The target is a carrier domain-containing protein from Bacteria candidate phyla.

Target sequence: MQRGILKLTNDEVKELLNHFNLENHKDTPLGNKLGSIDLNLSEVEILLSEDEVETIMDEIGIPVGNITMDSLIQKLSNFMMTLRS

Starting minibinder: SEELYRGLRQFLERNAAEARISAYYLLRQGDEEVRRLLAEILEDDELVERSVDASVARYARKSPGGSASPEAKEAFRAKVRESFANLRALARAQ

Structure prediction before any mutation:
């Protein structure tokens, strides 16, 4: 199973958490990692597996975008390509 | 081209969130032929309906315990439908 570190800005993390239902992922490694993020940091690093990235992609879907959401989507896509290389 | 159309269609029929995110990116930054073919594929209501159903099934299999509540499945179905509607709107705007 491939794992890597995804780097997100504070704003991108907030957008992710706006779309990610932490209650539905309670008591899972992913839910615990996302729920423990320090939102005071300007940049966040998250260790994620391919399956965890797919779960995040499921939760965010394709919303009507803003600049921050577009950046998040692009980072997730690029990160997945990196994990599969 | 016929091969490109078939490949793009098969890729979307993987019915994973990654495929829809890649389509979003290609509609915004892909070349004209790719964007046109994706727009054509996204207008296929039978493909979209099958993809929504298959995506919900995939989501349920990946959920903790290998299943998901009816409420969780319906919320996810609405999310996938919205995603396809947003992709279709993006394709039509070009």
């Amino acid at each position: 199973m491939q794992r890597g570190i995804l780097k997100l800005t504070n704003d991108e993390v907030k957008e992710l958490l706006n779309h990610f239902n932490l209650e539905n992922h309670k008591d899972t490694p992913l839910g615990n990692k996302l729920g423990s993020i320090d939102l005071n940091l300007s940049e966040v690093e998250i260790l994620l597996s391919e399956d965890e990235v797919e779960t995040i992609m499921d939760e965010i879907g394709i919303p009507v975008g803003n600049i921050t959401m577009d950046s998040l989507i692009q980072k997730l896509s690029n990160f997945m390509m990196t994990l599969r290389s | 081209s016929e091969e490109l159309y078939r490949g793009l269609r098969q890729f979307l029929e993987r019915n994973a969130a990654e495929a829809r995110i890649s389509a979003y990116y290609l509609l915004r930054q892909g070349d004209e032929e790719v964007r046109r073919l994706l727009a054509e594929i996204l207008e296929d209501d039978e493909l979209v309906e099958r993809s929504v159903d298959a995506s919900v099934a995939r989501y349920a299999r990946k959920s903790p315990g290998g299943s998901a509540s009816p409420e969780a499945k319906e919320a996810f179905r609405a999310k996938v439908r919205e995603s396809f509607a947003n992709l279709r709107a993006l394709a039509r705007a070009q």

Every structure and binding outcome below is predicted by computer, not measured.

Q: What does E18A/S83I/N86Q do to the starting binder?

A: Predicted binding is essentially unchanged. On binder helix 2, A18 gives up a salt bridge to target R84 but escapes the like charge of target E54. On helix 5, I83 and Q86 keep their packing while losing hydrogen bonds to the backbone of target I62. These changes may offset each other. The starting design remains the incumbent, the best so far.

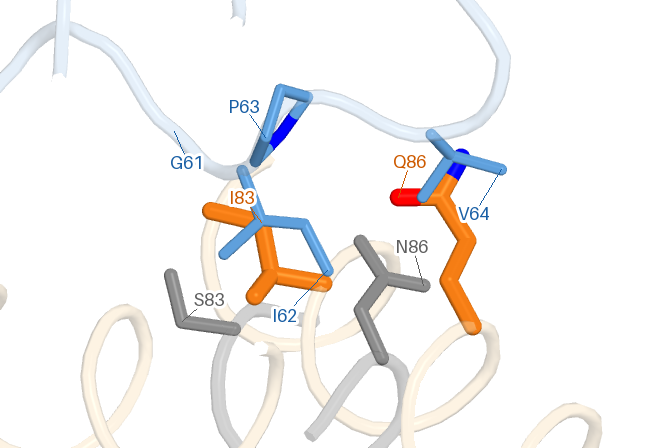
S83I/N86Q beside target G61, I62, P63 and V64, with old side chains gray, new ones orange and target residues blue. Dashes in these pictures mark polar contacts in a single prediction; the discussion ignores those that don't recur across predictions.

Q: How does I21F, on helix 2, fare?

A: It is predicted to stabilize the complex and becomes the incumbent. Isoleucine touches target M57, I62 and I73; phenylalanine keeps these and adds I60, G61 and L76. The larger ring probably fills this hydrophobic pocket more completely.

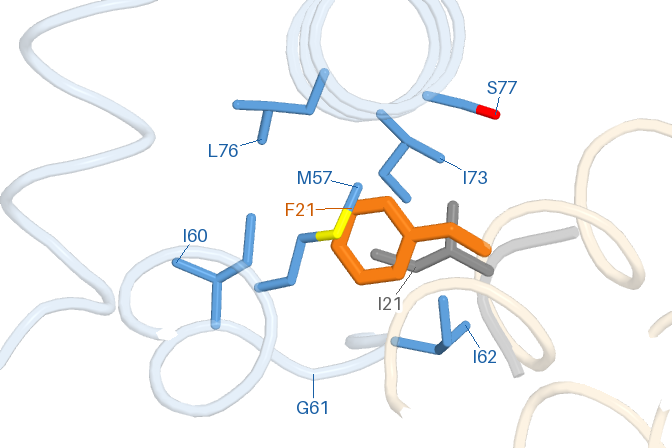
I21F among target M57, I60, G61, I62, I73 and L76.

Q: What follows from F21V/Y24H/N86D?

A: The predicted loss is large, and no reliable bound arrangement emerges. Valine is much smaller than the pocket-filling ring, histidine replaces a tyrosine that packs and hydrogen-bonds to target D70, and aspartate puts a charge beside the target's I62 loop. Any could contribute.

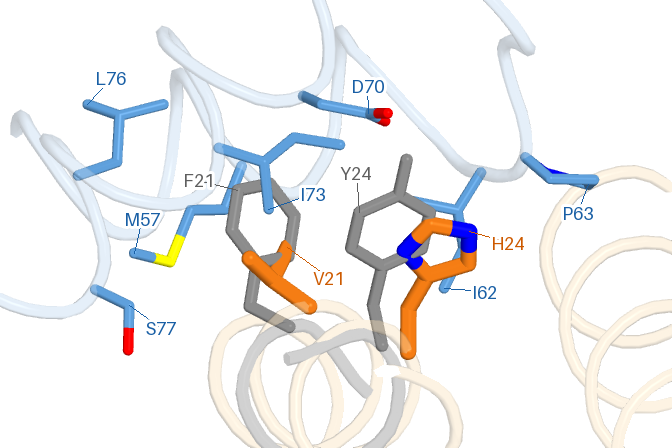
F21V/Y24H with target M57, I62, D70, I73 and L76.

Q: What about E18T/S22I/R28H, all on helix 2?

A: Predicted binding is greatly improved, making this the incumbent. T18 trades a salt bridge with target R84 for packing against target M80 and R84. Serine 22 only grazes target S77, whereas I22 meets target M81. H28 rests on target Q74, replacing a salt bridge to target D70. Binder F21 also gains a backbone hydrogen bond to target S77. Packing seems to suit this target helix better than charge pairs, though no substitution can be credited alone.

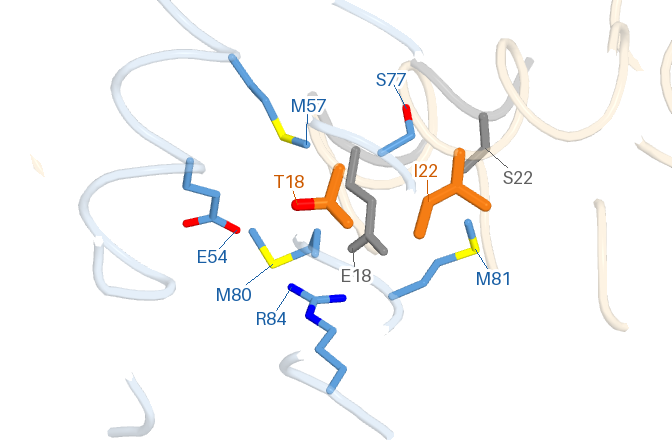
E18T/S22I near target S77, M80, M81 and R84.

Q: Does Y25F, on helix 2, make a difference?

A: The predicted effect is neutral, so the incumbent stays. Phenylalanine keeps the tyrosine's contacts with target S77 and M81 and adds Q74 and N78. The hydroxyl appears dispensable.

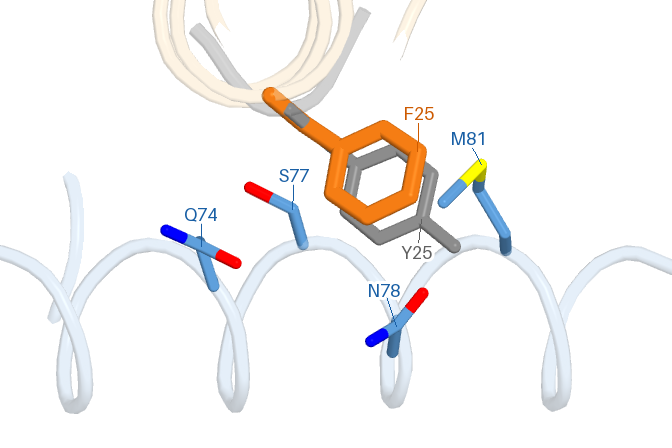
Y25F against target Q74, S77, N78 and M81.

Q: And Y25F/H28R/K62R?

A: This variant is predicted to destabilize the complex. On helix 4, R62 keeps the lysine's salt bridges to target E54 and D58 and reaches target D51 and T55. R28 regains target D70 but leaves Q74, while F25 loses target S77 and M81. Since Y25F alone is neutral, the cost may come from either arginine or from the combination.

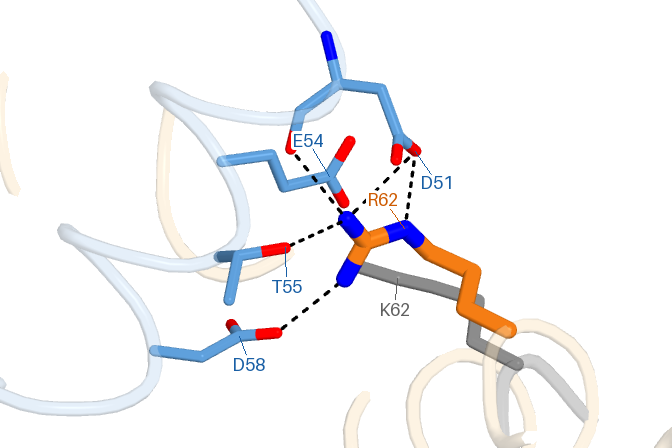
K62R facing target D51, E54, T55 and D58.

Q: What happens with Y24N, on helix 2?

A: Predicted binding holds about level, and the incumbent stays. Asparagine keeps target I62, loses D70, I73 and Q74, and hydrogen-bonds to target S77. New polar contacts elsewhere, including binder R20 with target D58, may compensate.

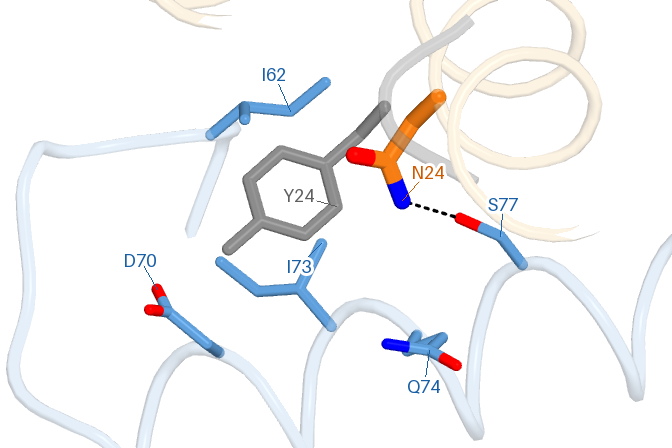
Y24N with target I62, D70, I73, Q74 and S77.

Q: How does N86I, on helix 5, compare?

A: The predicted effect is negative. Isoleucine packs along target I62, P63 and V64 but cannot form asparagine's hydrogen bond to the I62 backbone. The first variant also loses that bond without a net cost, so the loop edge may simply prefer a polar neighbor.

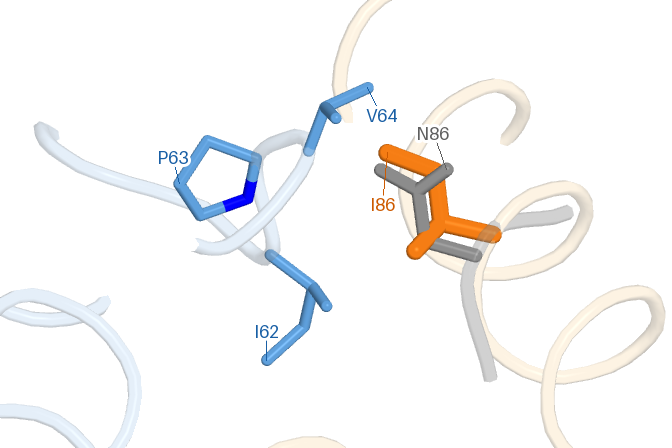
N86I along target I62, P63 and V64.

Q: What comes of F21T?

A: Predicted binding is sharply reduced. Threonine touches only target M57 and S77, abandoning I60, G61, I62, I73 and L76. The backbone hydrogen bond to target S77 survives, which suggests that the ring's hydrophobic bulk is what matters.

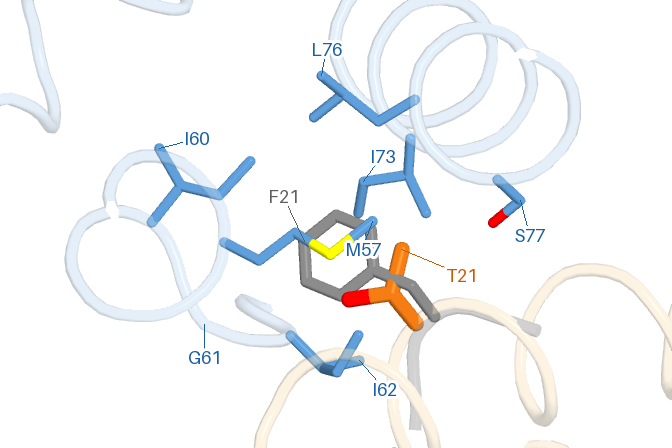
F21T with target M57, I60, I62, I73, L76 and S77.

Q: How does R20A/K79R/S83Q turn out?

A: It brings a predicted loss. Position 20, on helix 2, hardly meets the target either way. On helix 5, R79 adds a hydrogen bond to the backbone of target D58, while Q83 loses the one to target I62. Binder F21 also slips off target I60 and G61, so poorer seating may be responsible.

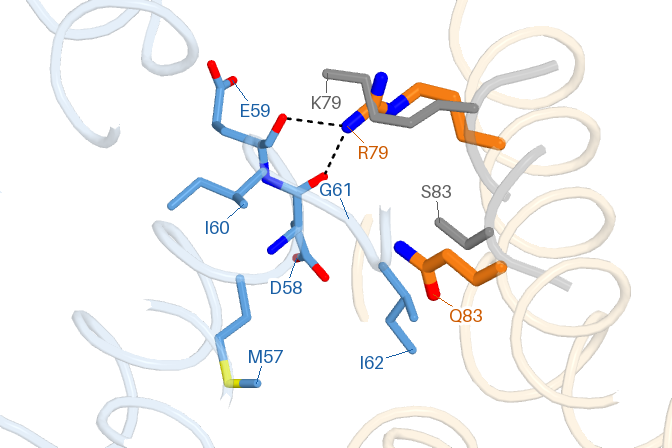
K79R/S83Q near target D58, E59, G61 and I62.

Q: What is the effect of I22S/K62M/L87K?

A: The variant is predicted to destabilize the complex severely, leaving no dependable docking geometry. Serine lacks the bulk that meets target M81, methionine cannot form salt bridges with target E54 and D58, and lysine brings charge to helix 5 near target I62. Their shares cannot be separated.

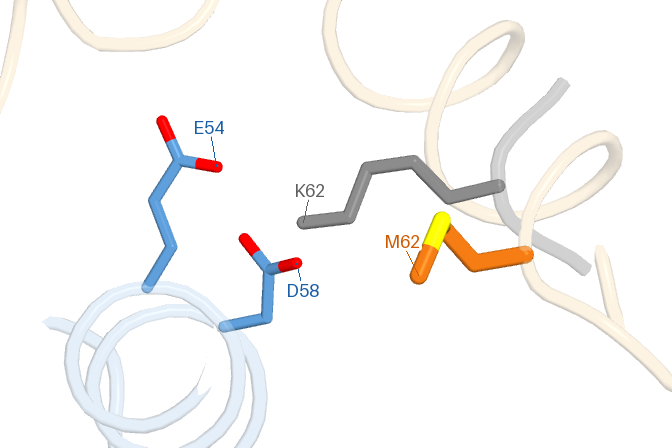
K62M, overlaid on the earlier design's pose, beside target E54 and D58.

Q: What about L87Y alone?

A: The predicted effect is strongly negative. Leucine just brushes target I62, and tyrosine makes no lasting target contact. The contacts do not explain so large a drop; perhaps the ring disturbs the binder's own packing.

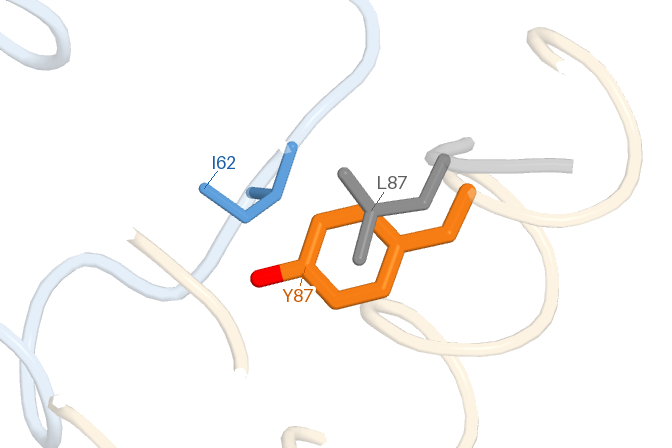
L87Y near target I62.

Q: Where does T18V/R58Y/N86Q lead?

A: There is no clear predicted gain or loss, and the incumbent stays. V18 adds packing on target E54 and M57. On helix 4, Y58 turns a salt bridge with target E54 into a hydrogen bond. Q86 swaps its hydrogen bond for broader contact with the target loop. Together, these exchanges appear tolerable.

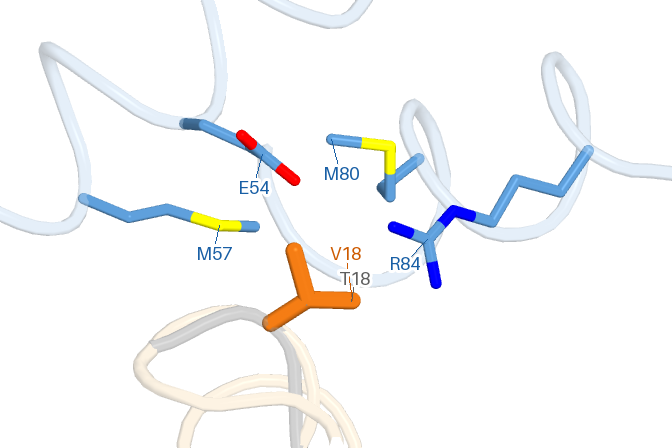
T18V among target E54, M57, M80 and R84.

Q: How does F21L/Y24H/E82V do?

A: Predicted binding is reduced. L21 shifts toward target M80, leaving I60, G61, I62 and I73. H24 keeps target I62 and I73 but loses D70 and Q74. Position 82, on helix 5, stays peripheral. An underfilled pocket is a plausible cause, though this variant does not isolate it.

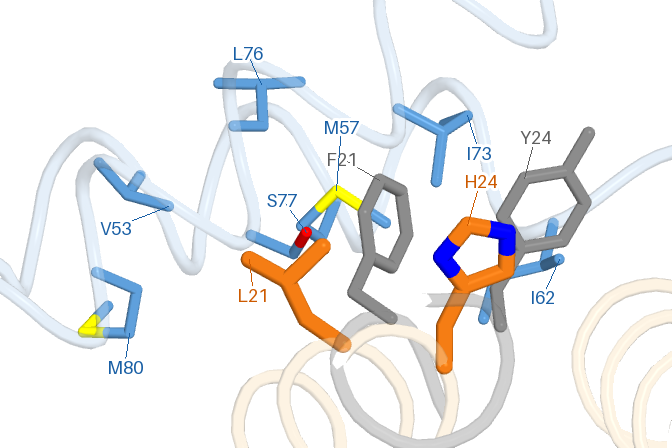
F21L/Y24H with target M57, I62, I73, L76 and M80.

Q: What does I22L do?

A: The result is a predicted loss. Both isomers pack on target M81, so the contacts offer no explanation. Isoleucine's branching nearer the backbone may fit better.

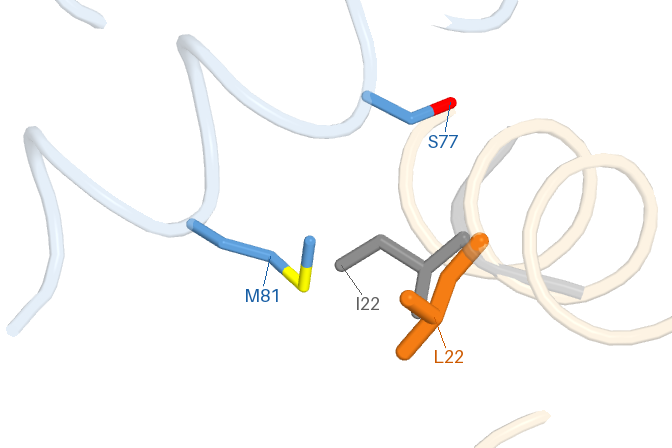
I22L beside target S77 and M81.

Q: And F21L/I22F/R58K?

A: Predicted binding falls steeply. L21 again leaves the target's I60–I62 stretch and I73. F22 spreads across target M80, M81 and R84, and K58 preserves the salt bridge to target E54. A ring at 22 does not seem to replace one at 21.

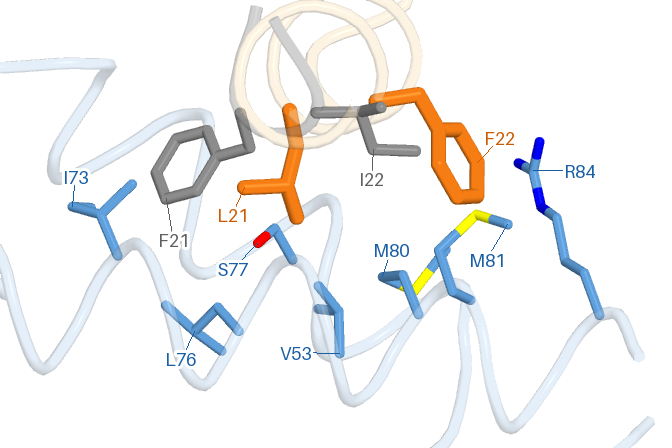
F21L/I22F near target I73, L76, M80, M81 and R84.

Q: What results from Y24F/K62R/A78R?

A: A predicted gain makes this the incumbent. F24 loses the hydrogen bond to target D70 but keeps its packing on target I62, D70, I73 and Q74. R62 forms salt bridges with target D51, E54 and D58 and hydrogen-bonds to target T55, as suits arginine's broad charged tip. Position 78, on helix 5, has no persistent target contact before or after. K62R also appears in an earlier losing variant, so its own contribution remains uncertain.

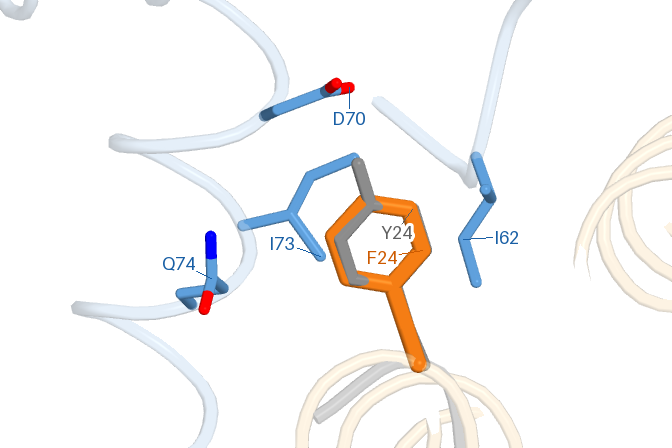
Y24F against target I62, D70, I73 and Q74.

Q: How does I22L/F76W/E82H fare?

A: Predicted binding is much reduced. L22 packs on target M80 as well as M81. On helix 5, W76 rests on target D58 as phenylalanine does, and H82 loses faint contact with the target loop. Binder F21 loses target I60 and I73. I22L is unfavorable alone, and the bulkier tryptophan may add to the cost.

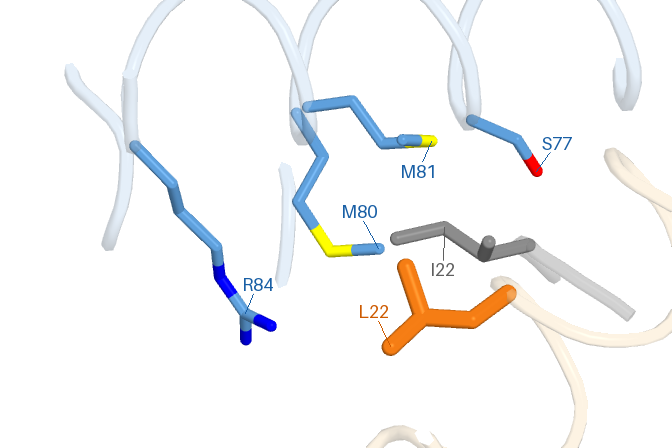
I22L with target S77, M80, M81 and R84.

The best design overall carries E18T/I21F/S22I/Y24F/R28H/K62R/A78R. Its modelled interface is confident, and its predicted binding is far better than the starting design's.

Final sequence: SEELYRGLRQFLERNAATARFIAFYLLHQGDEEVRRLLAEILEDDELVERSVDASVARYARRSPGGSASPEAKEAFRRKVRESFANLRALARAQ

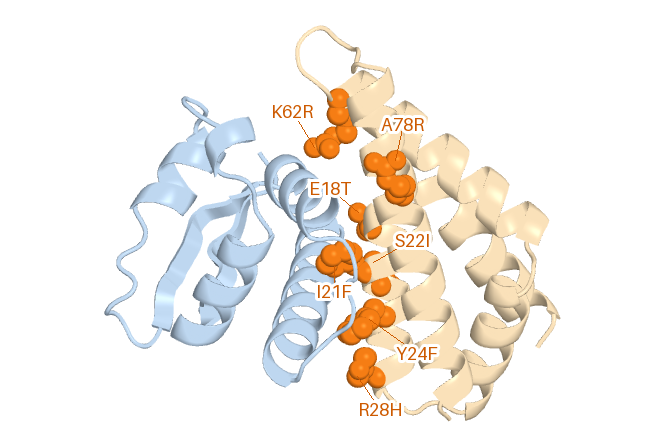
The final complex, with the target pale blue, the binder pale orange and side chains that differ from the start as orange spheres.

For this target, the predictions favor an interface centered on binder helix 2. Phenylalanine at 21 fills the pocket around target M57, I62, I73 and L76, and isoleucine at 22 meets target M81. Rings at 24 and 25 add packing without needing hydroxyls, although 24 also accepts asparagine. A small uncharged residue at 18 and histidine at 28 complete the favored face.

On helix 4, the predictions favor a positive side chain at 62 facing target D51, E54 and D58, with some latitude at 58. On helix 5, they favor keeping L87 and having polar residues at 79, 83 and 86 along the target's backbone.

They disfavor smaller residues at 21, leucine at 22, isoleucine at 86 and tyrosine at 87. Extra contacts alone do not guarantee a predicted gain, particularly when F21 is less fully seated.